Designing a minibinder against a bacterial heavy metal-responsive transcriptional regulator

The target is a heavy metal-responsive transcriptional regulator from bacteria.

Target sequence: MTVDAPYTIGGLAKAAGVPTSTVRYYERRGLLRPQARSDGNYRLYSREALARLRFVRSAQTAGFTLSDITLLLRFRDGEAAPCRQVQDLIRARAARVAAQMQQLQEVEGMLRRWLAACRRSERTGKCAVLEGLAAVNPGCCEKT

Starting binder sequence: SERERIIKELQIMIFDTENKIKELFEELENTEDDDEKLEEIFDRLDKNQERKDELLKLLKEVKQ

Here is the predicted structure of the unmutated complex.
Amino acid sequence: MTVDAPYTIGGLAKAAGVPTSTVRYYERRGLLRPQARSDGNYRLYSREALARLRFVRSAQTAGFTLSDITLLLRFRDGEAAPCRQVQDLIRARAARVAAQMQQLQEVEGMLRRWLAACRRSERTGKCAVLEGLAAVNPGCCEKT
Amino acid sequence: SERERIIKELQIMIFDTENKIKELFEELENTEDDDEKLEEIFDRLDKNQERKDELLKLLKEVKQ
Repeated sequence: MTVDAPYTIGGLAKAAGVPTSTVRYYERRGLLRPQARSDGNYRLYSREALARLRFVRSAQTAGFTLSDITLLLRFRDGEAAPCRQVQDLIRARAARVAAQMQQLQEVEGMLRRWLAACRRSERTGKCAVLEGLAAVNPGCCEKT
Repeated sequence: SERERIIKELQIMIFDTENKIKELFEELENTEDDDEKLEEIFDRLDKNQERKDELLKLLKEVKQ
């Protein structure tokens, strides 16, 4: 007997706002599985699969690894996972987010300074920023 | 310090790997009916996910 599984893979993908290829990748990784098959023709997914897909997407957007997400799903599914382990995962990710924000702030500052330099050399028709970028882009310039 | 430099390098490598994974997911969006191409992208995603896990493990060890 087929349980209530209202979604084909295309329907599930549409409901979650992701490509079908992404759903297939998550299934390959064991993060999703179909509820049933329609007479062996195509996979059918439940509303619970949709909720799970949305959880996986949210966690991945927050920067958790797929290994971390597997652990989080086991906890969400009611397995006895140590709350401390979940806390450690969140704490580690939050620290990485803070570090990434700092790095992006440094890049923003550099871009603002380069834009200012470019505006100052506007009358020459030669952009100092482009010359500086060309000097840096050839690879490692970590000499001094 | 040398430790701080290694941490910074690992953070940059993790960030680059995360960007690669993001690009691969975008490539999946544009590849729906070519099973051979999809499998290639899936393998690249797997490789980059493994790399991210390894880099995060190293980062944790260096910080301790």

All structures and binding effects described here come from computation, not from measurement.

Trial 1. The binder's isoleucine 12, which only grazes the target's Gln103, changes to leucine. Here is what this is predicted to do: it leaves affinity about where it was. Leu12 makes the same glancing contact, so rearranging the side chain's branches probably matters little here. The starting design remains the incumbent, the best design so far and the basis for the next trial.

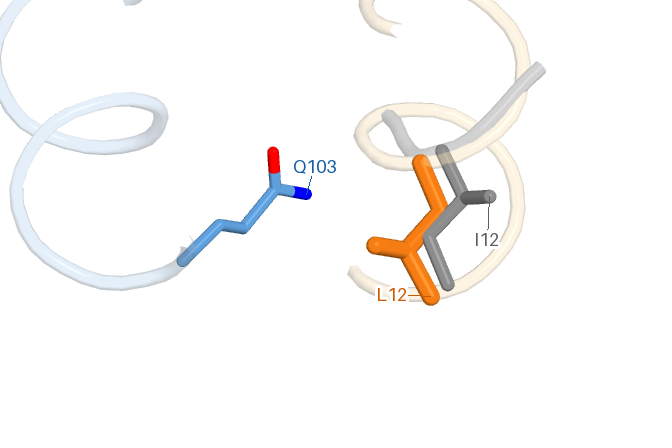
Isoleucine 12 to leucine beside target Gln103, with the old side chain gray, the new one orange and the target residue blue. Throughout, dashed lines are the polar contacts of just the one model drawn; a bond that most other predictions lack is treated as absent in the text.

Trial 2. Three changes come together: glutamate 29 to lysine, phenylalanine 42 to methionine and glutamine 49 to histidine. The old residues touch, respectively, the target's Pro19, its Arg24, Tyr25 and Arg28, and its Leu66. The binder bearing these changes is predicted to stick far worse than the incumbent. All three positions keep their neighbors, and His49 adds hydrogen bonds to target Tyr25 and Gln60, while binder Asp53 loses one to target Thr65. The contacts alone do not explain so large a drop.

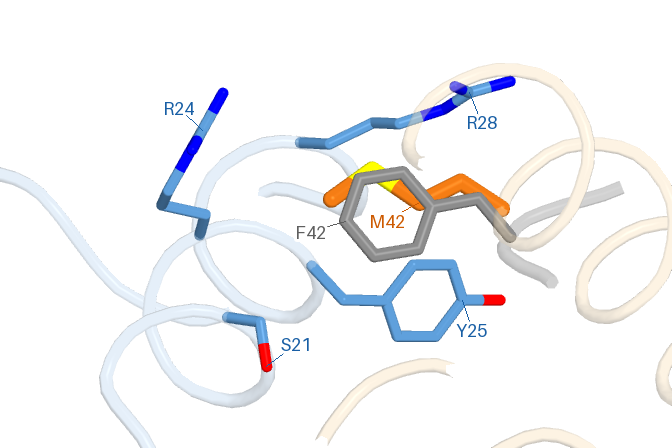
Phenylalanine 42 to methionine, with target Ser21, Arg24, Tyr25 and Arg28.

Trial 3. Binder glutamine 49, resting against target Leu66, changes to aspartate. This mutant should bind more avidly than the incumbent, and it takes over. Asp49 forms a salt bridge with target Arg29, touches target Thr65 and Leu66, and hydrogen-bonds to the target backbone at Leu66 and Ser67. A short carboxylate plausibly suits a spot offering both a positive charge and backbone amides.

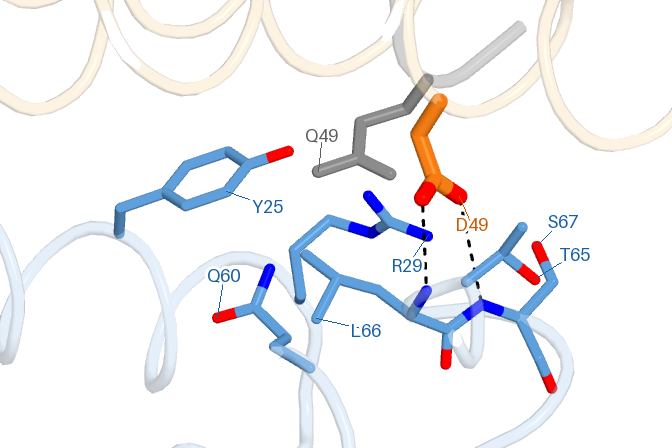
Glutamine 49 to aspartate, with target Arg29, Thr65, Leu66 and Ser67.

Trial 4. The changes are aspartate 35 to glutamate, phenylalanine 42 to arginine and leucine 56 to alanine. Asp35 pairs with target Arg24, Phe42 lies against target Arg24, Tyr25 and Arg28, and Leu56 leans on target Arg93 and Arg96. Here is their computed effect: affinity falls sharply. No reliable bound arrangement emerges, so there are no contacts to read. Placing an arginine between two target arginines may cause repulsion, but that change is not isolated.

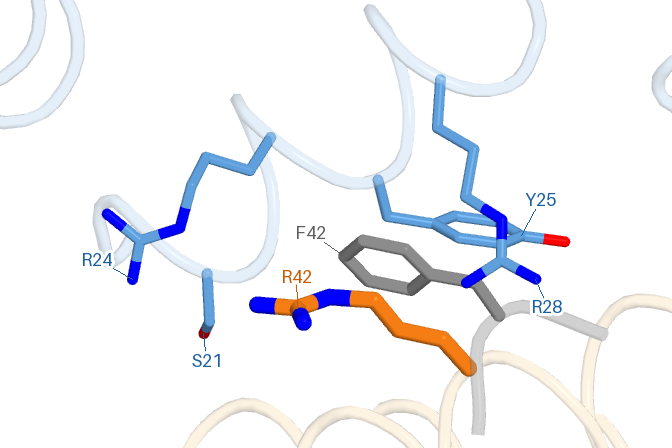
Phenylalanine 42 to arginine, with target Ser21, Arg24, Tyr25 and Arg28.

Trial 5. This trial changes leucine 28 to glutamine, phenylalanine 42 to histidine and leucine 56 to methionine. The old residues meet target Ser21, the patch around target Tyr25, and target Arg93 and Arg96, respectively. The resulting binder is expected to stick far worse than the incumbent. It shifts on the target: Gln28 hydrogen-bonds to target Tyr26, His42 meets target Thr22 and Tyr25, Met56 finds no lasting partner, and binder Phe25 loses most of its packing. Making two hydrophobic contacts polar may unseat the helices.

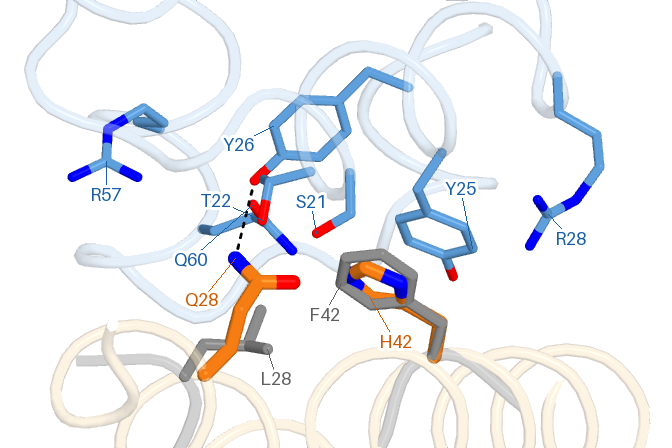
Phenylalanine 42 to histidine and leucine 28 to glutamine near target Ser21, Thr22, Tyr25 and Tyr26, with the old binder overlaid on the new pose.

Trial 6. Binder phenylalanine 42, lying against target Arg24, Tyr25 and Arg28, changes to asparagine. This mutant should bind far less avidly than the incumbent. Asn42 no longer reaches target Arg24, and binder Asp35 loses its salt bridge to that residue. The single change shows that position 42 matters, probably because a small amide cannot cover a tyrosine ring and the long stems of arginines as phenylalanine does.

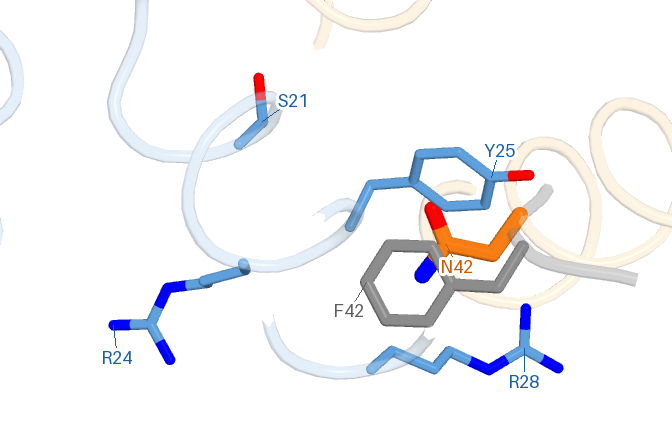
Phenylalanine 42 to asparagine, with target Ser21, Arg24, Tyr25 and Arg28.

Trial 7. The changes are leucine 38 to methionine, phenylalanine 42 to tryptophan and aspartate 43 to glutamate. Leu38 skims target Ser21 and Arg24, Phe42 covers the target's Tyr25 patch, and Asp43 pairs with target Arg28. Together they leave predicted affinity about the same, so the incumbent stays. Trp42 covers the same patch and Met38 settles against its neighbors, but binder positions 39 and 43 lose their salt bridges to target Arg28. Gains and losses may cancel.

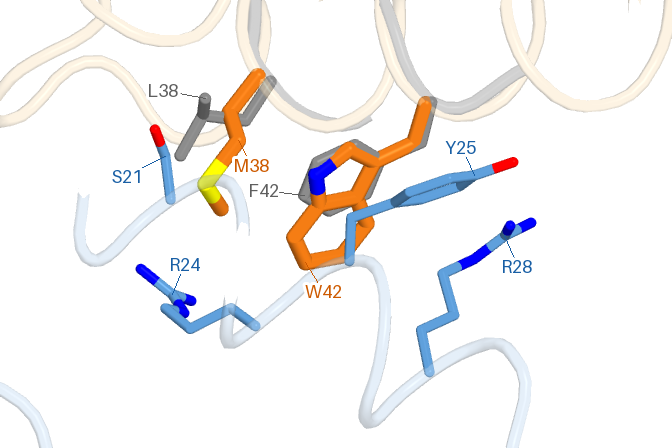
Phenylalanine 42 to tryptophan and leucine 38 to methionine, with target Ser21, Arg24, Tyr25 and Arg28.

Trial 8. This trial changes leucine 56 to valine and lysine 60 to methionine. Leu56 rests on target Arg93 and Arg96, while Lys60 hardly reaches target Asp88. The binder bearing both is predicted to stick worse than the incumbent. Met60 picks up target Ala92, but Val56 makes no consistent contact. Valine may be too short to reach the arginines.

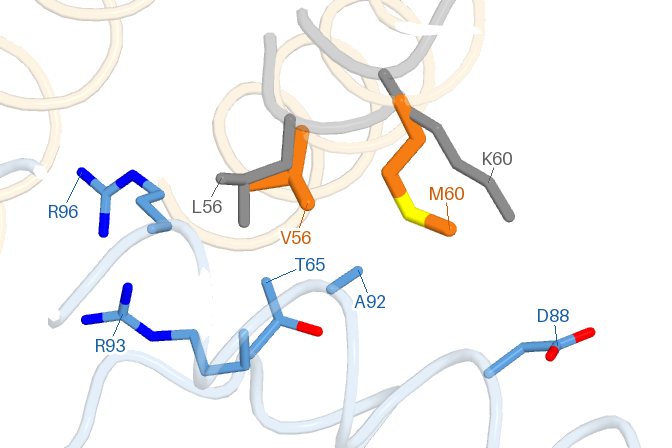
Leucine 56 to valine and lysine 60 to methionine, with target Asp88, Ala92, Arg93 and Arg96.

Trial 9. Binder phenylalanine 42, against target Arg24, Tyr25 and Arg28, now changes to tryptophan alone. This mutant should bind about as well as the incumbent, which keeps its place. Trp42 touches the same target residues. Set beside the asparagine result, this suggests that the patch wants a broad aromatic face but gains nothing from a second ring.

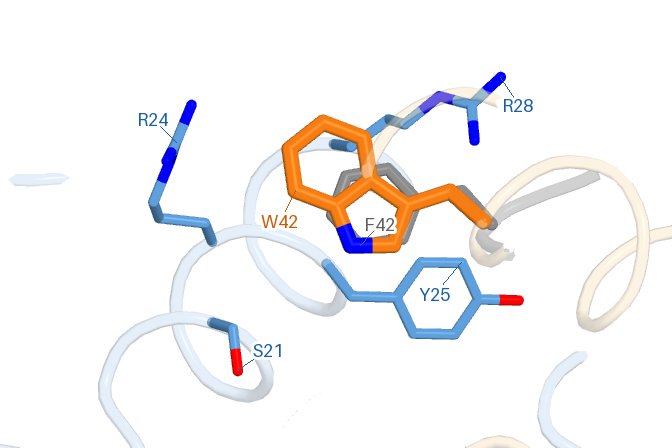
Phenylalanine 42 to tryptophan, with target Ser21, Arg24, Tyr25 and Arg28.

Trial 10. The changes are glutamate 32 to alanine and phenylalanine 42 to methionine. Glu32, in the loop between the binder's helices, hydrogen-bonds to target Thr20, and Phe42 covers the target's Tyr25 patch. Here is what the pair does in the model: it greatly lowers affinity. Ala32 loses its hold, and binder Phe25 and Asp49 shed contacts, although Met42 keeps the ring's neighbors. A flexible chain may substitute poorly for a flat ring, though the lost loop bond could contribute.

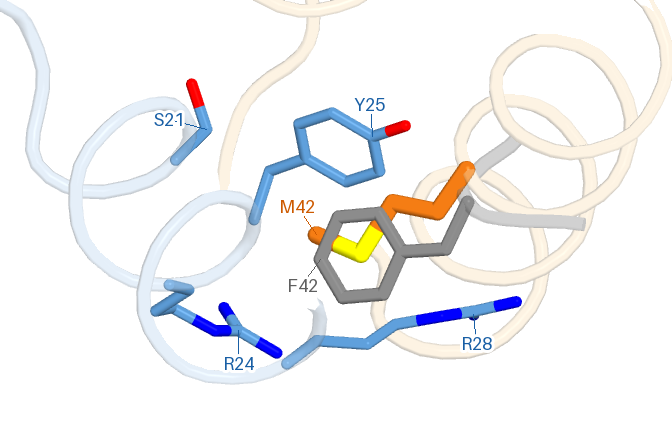
Phenylalanine 42 to methionine, with target Ser21, Arg24, Tyr25 and Arg28.

Trial 11. The binder's first helix takes three changes: isoleucine 14 to valine, phenylalanine 25 to methionine and leucine 28 to isoleucine. Ile14 brushes target Arg96, Phe25 nestles among target Thr22, Tyr25, Tyr26 and Gln60, and Leu28 meets target Ser21. This binder is expected to stick far worse than the incumbent. Ile28 preserves its contacts, Val14 has no stable ones, and Met25 only skims its surroundings. Lost aromatic packing is the likeliest cause, though it is not isolated here.

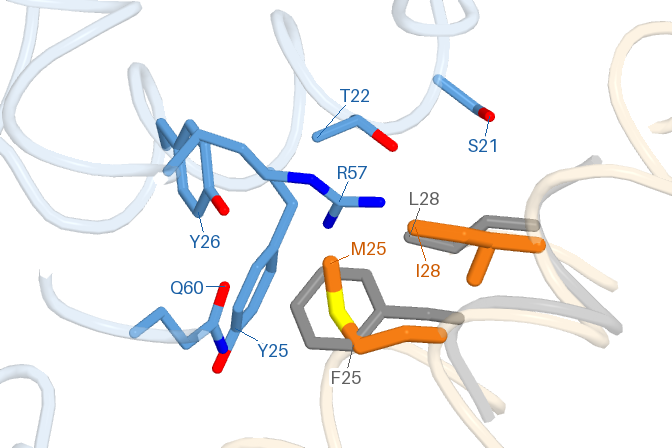
Phenylalanine 25 to methionine and leucine 28 to isoleucine, with target Ser21, Thr22, Tyr25, Tyr26 and Gln60.

Trial 12. Binder phenylalanine 25, among target Thr22, Tyr25, Tyr26 and Gln60, changes to isoleucine. This mutant should bind far less avidly than the incumbent. Ile25 merely brushes target Arg57 and Gln60, and new polar contacts elsewhere do not compensate. Being hydrophobic is apparently not enough; the ring's reach and shape seem necessary to engage the target's tyrosines.

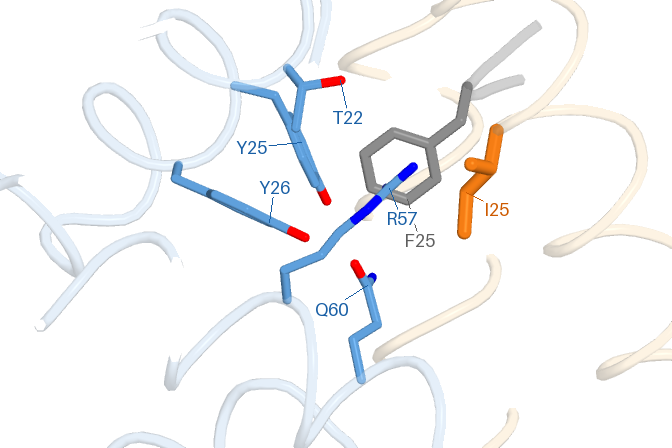
Phenylalanine 25 to isoleucine, with target Thr22, Tyr25, Tyr26, Arg57 and Gln60.

Trial 13. The changes are glutamate 32 to aspartate and aspartate 49 to glutamine. Glu32 bonds to target Thr20, while Asp49 engages target Arg29 and the target stretch from Thr65 to Ser67. Their predicted effect is to lower affinity. Asp32 has no steady partner, and Gln49 retains only its contact with target Leu66. This fits the gain from aspartate in trial 3, although the shorter loop side chain may share the blame.

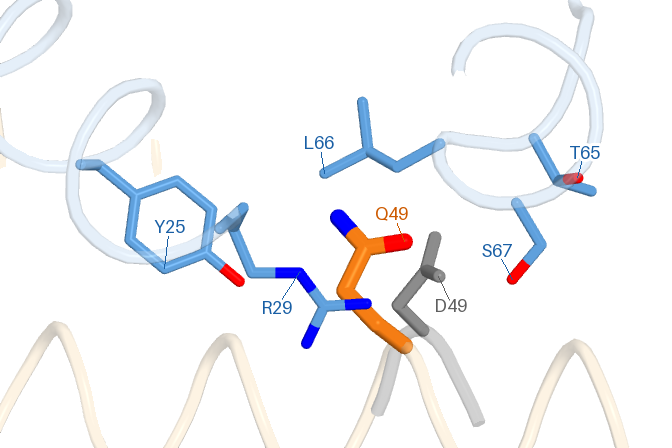
Aspartate 49 to glutamine, with target Arg29, Thr65, Leu66 and Ser67.

Trial 14. This trial changes glutamine 11 to tyrosine and lysine 52 to leucine. Gln11 has no lasting target contact; Lys52 bonds to the backbone of target Gly63, touches target Thr65 and sits near target Arg96. The binder bearing both is predicted to stick better, and becomes the incumbent. Tyr11 lies against target Arg96 and Ala99, Leu52 keeps target Thr65, and binder Phe15 gains target Ala99, Gln100 and Gln103. Added packing and relief of charge repulsion may each help, outweighing contacts lost by binder Asp46 and Asp49.

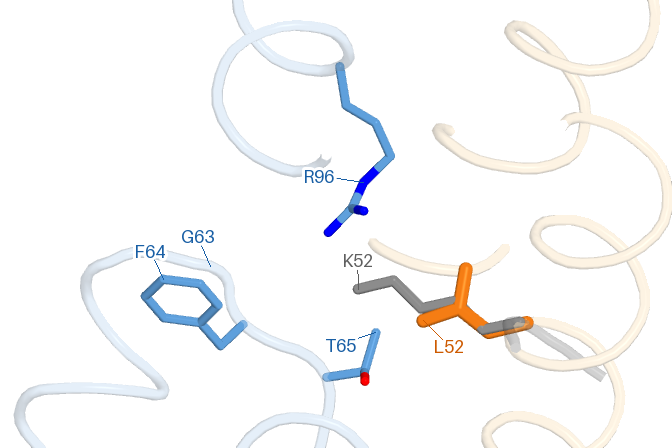
Lysine 52 to leucine, with target Gly63, Phe64, Thr65 and Arg96.

Trial 15. The changes are leucine 28 to phenylalanine, phenylalanine 42 to methionine and aspartate 49 to asparagine. Leu28 meets target Ser21, Phe42 covers the target's Tyr25 patch, and Asp49 now bonds to target Tyr25 and Arg29. This mutant should bind far less avidly than the incumbent. It docks differently, with Phe28 on target Thr22, Tyr25 and Tyr26, Met42 on target Tyr25 and Leu66, and Asn49 bonded to target Arg96. The new ring may compete for the site that binder Phe25 normally fills.

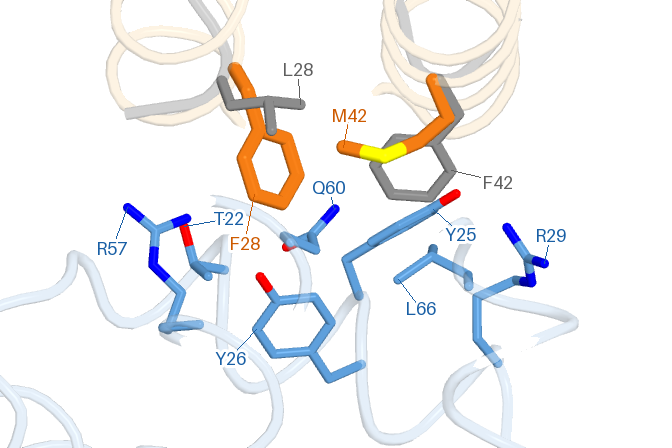
Phenylalanine 42 to methionine and leucine 28 to phenylalanine near target Thr22, Tyr25, Tyr26 and Leu66, with the old binder overlaid on the new pose.

Trial 16. This trial changes glutamate 29 to aspartate and phenylalanine 42 to glutamate. Glu29 touches target Pro19, and Phe42 lies against target Arg24, Tyr25 and Arg28. Here is the computed result: affinity drops steeply. Asp29 adds bonds to target Thr22 and Arg57, and Glu42 pairs with target Arg28, but binder Asp35, Glu39 and Asp43 lose their salt bridges. Another acid probably competes with these neighbors while sacrificing the ring's packing.

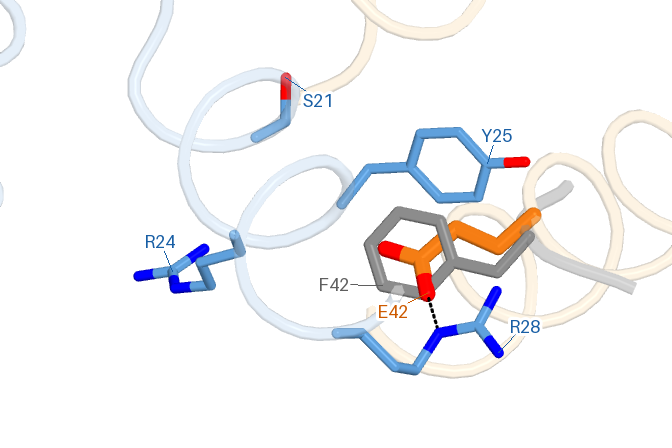
Phenylalanine 42 to glutamate, with target Ser21, Arg24, Tyr25 and Arg28.

Trial 17. The changes are glutamate 29 to tyrosine, leucine 38 to glutamate and aspartate 49 to serine. Glu29 touches target Pro19, Leu38 skims target Ser21 and Arg24, and Asp49 bonds to target Tyr25 and Arg29. This binder is predicted to stick better, and becomes the incumbent. Tyr29 rests on target Pro19 and hydrogen-bonds to the backbone of target Gly17. Glu38 bonds to target Ser21 and replaces binder Asp35 as the partner of target Arg24, while Ser49 hydrogen-bonds to target Arg29. The new bonds may secure the binder's loop end, but no single change can take the credit.

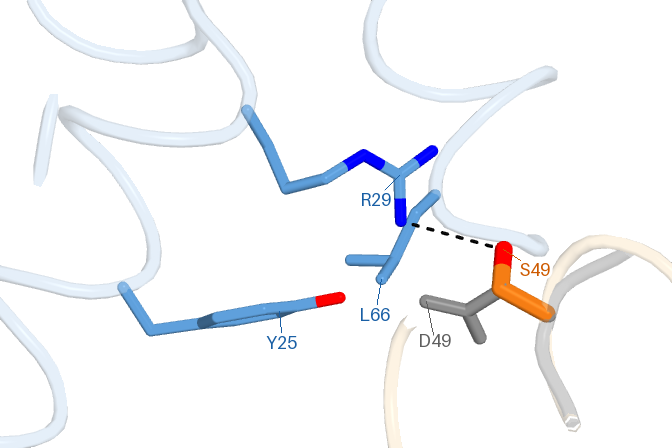
Aspartate 49 to serine, with target Tyr25, Arg29 and Leu66.

Trial 18. Binder serine 49, hydrogen-bonded to target Arg29, changes to asparagine. This mutant should bind much as the incumbent does, and is not kept. Asn49 bonds to target Tyr25 and touches target Leu66. Binder Asp46 regains a salt bridge with target Arg29, while binder Tyr29 loses its bond to the target backbone. These trades appear to balance.

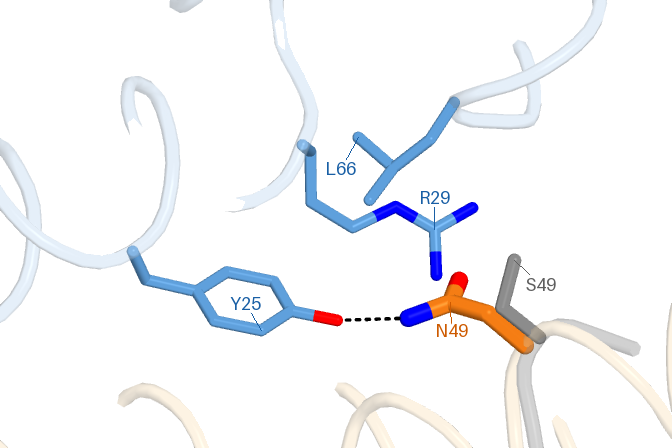
Serine 49 to asparagine, with target Tyr25, Arg29 and Leu66.

The best design overall comes from trial 17 and is predicted to bind far better than the start, with a confidently modelled interface. It carries glutamine 11 to tyrosine, glutamate 29 to tyrosine, leucine 38 to glutamate, glutamine 49 to serine (by way of aspartate) and lysine 52 to leucine.

Final binder sequence: SERERIIKELYIMIFDTENKIKELFEELYNTEDDDEKEEEIFDRLDKNSERLDELLKLLKEVKQ

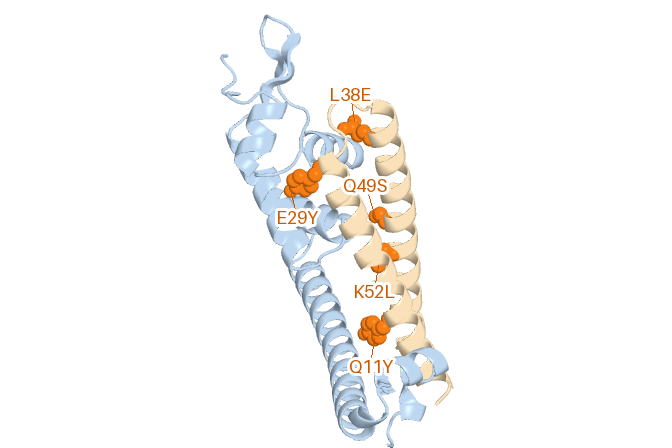
The whole final complex, with the target pale blue, the binder pale orange and the side chains that differ from the start as orange spheres.

Above all, the predictions favor two aromatic anchors around the target's Tyr25: phenylalanine at binder position 25, and phenylalanine or tryptophan at 42. Around them, they favor acids at binder positions 38, 39, 43 and 46 facing target Arg24 and Arg28, and a short polar residue at 49, where aspartate beats glutamine and, in a later design, asparagine matches serine. They also favor tyrosines at binder positions 11 and 29 and leucines at 28, 52 and 56, though these, like Glu38, are judged only from combined changes. They disfavor small, aliphatic or charged replacements for the anchors, even ones that add a salt bridge, and, less certainly, a shorter side chain at binder position 56 or a positive charge beside target Arg96.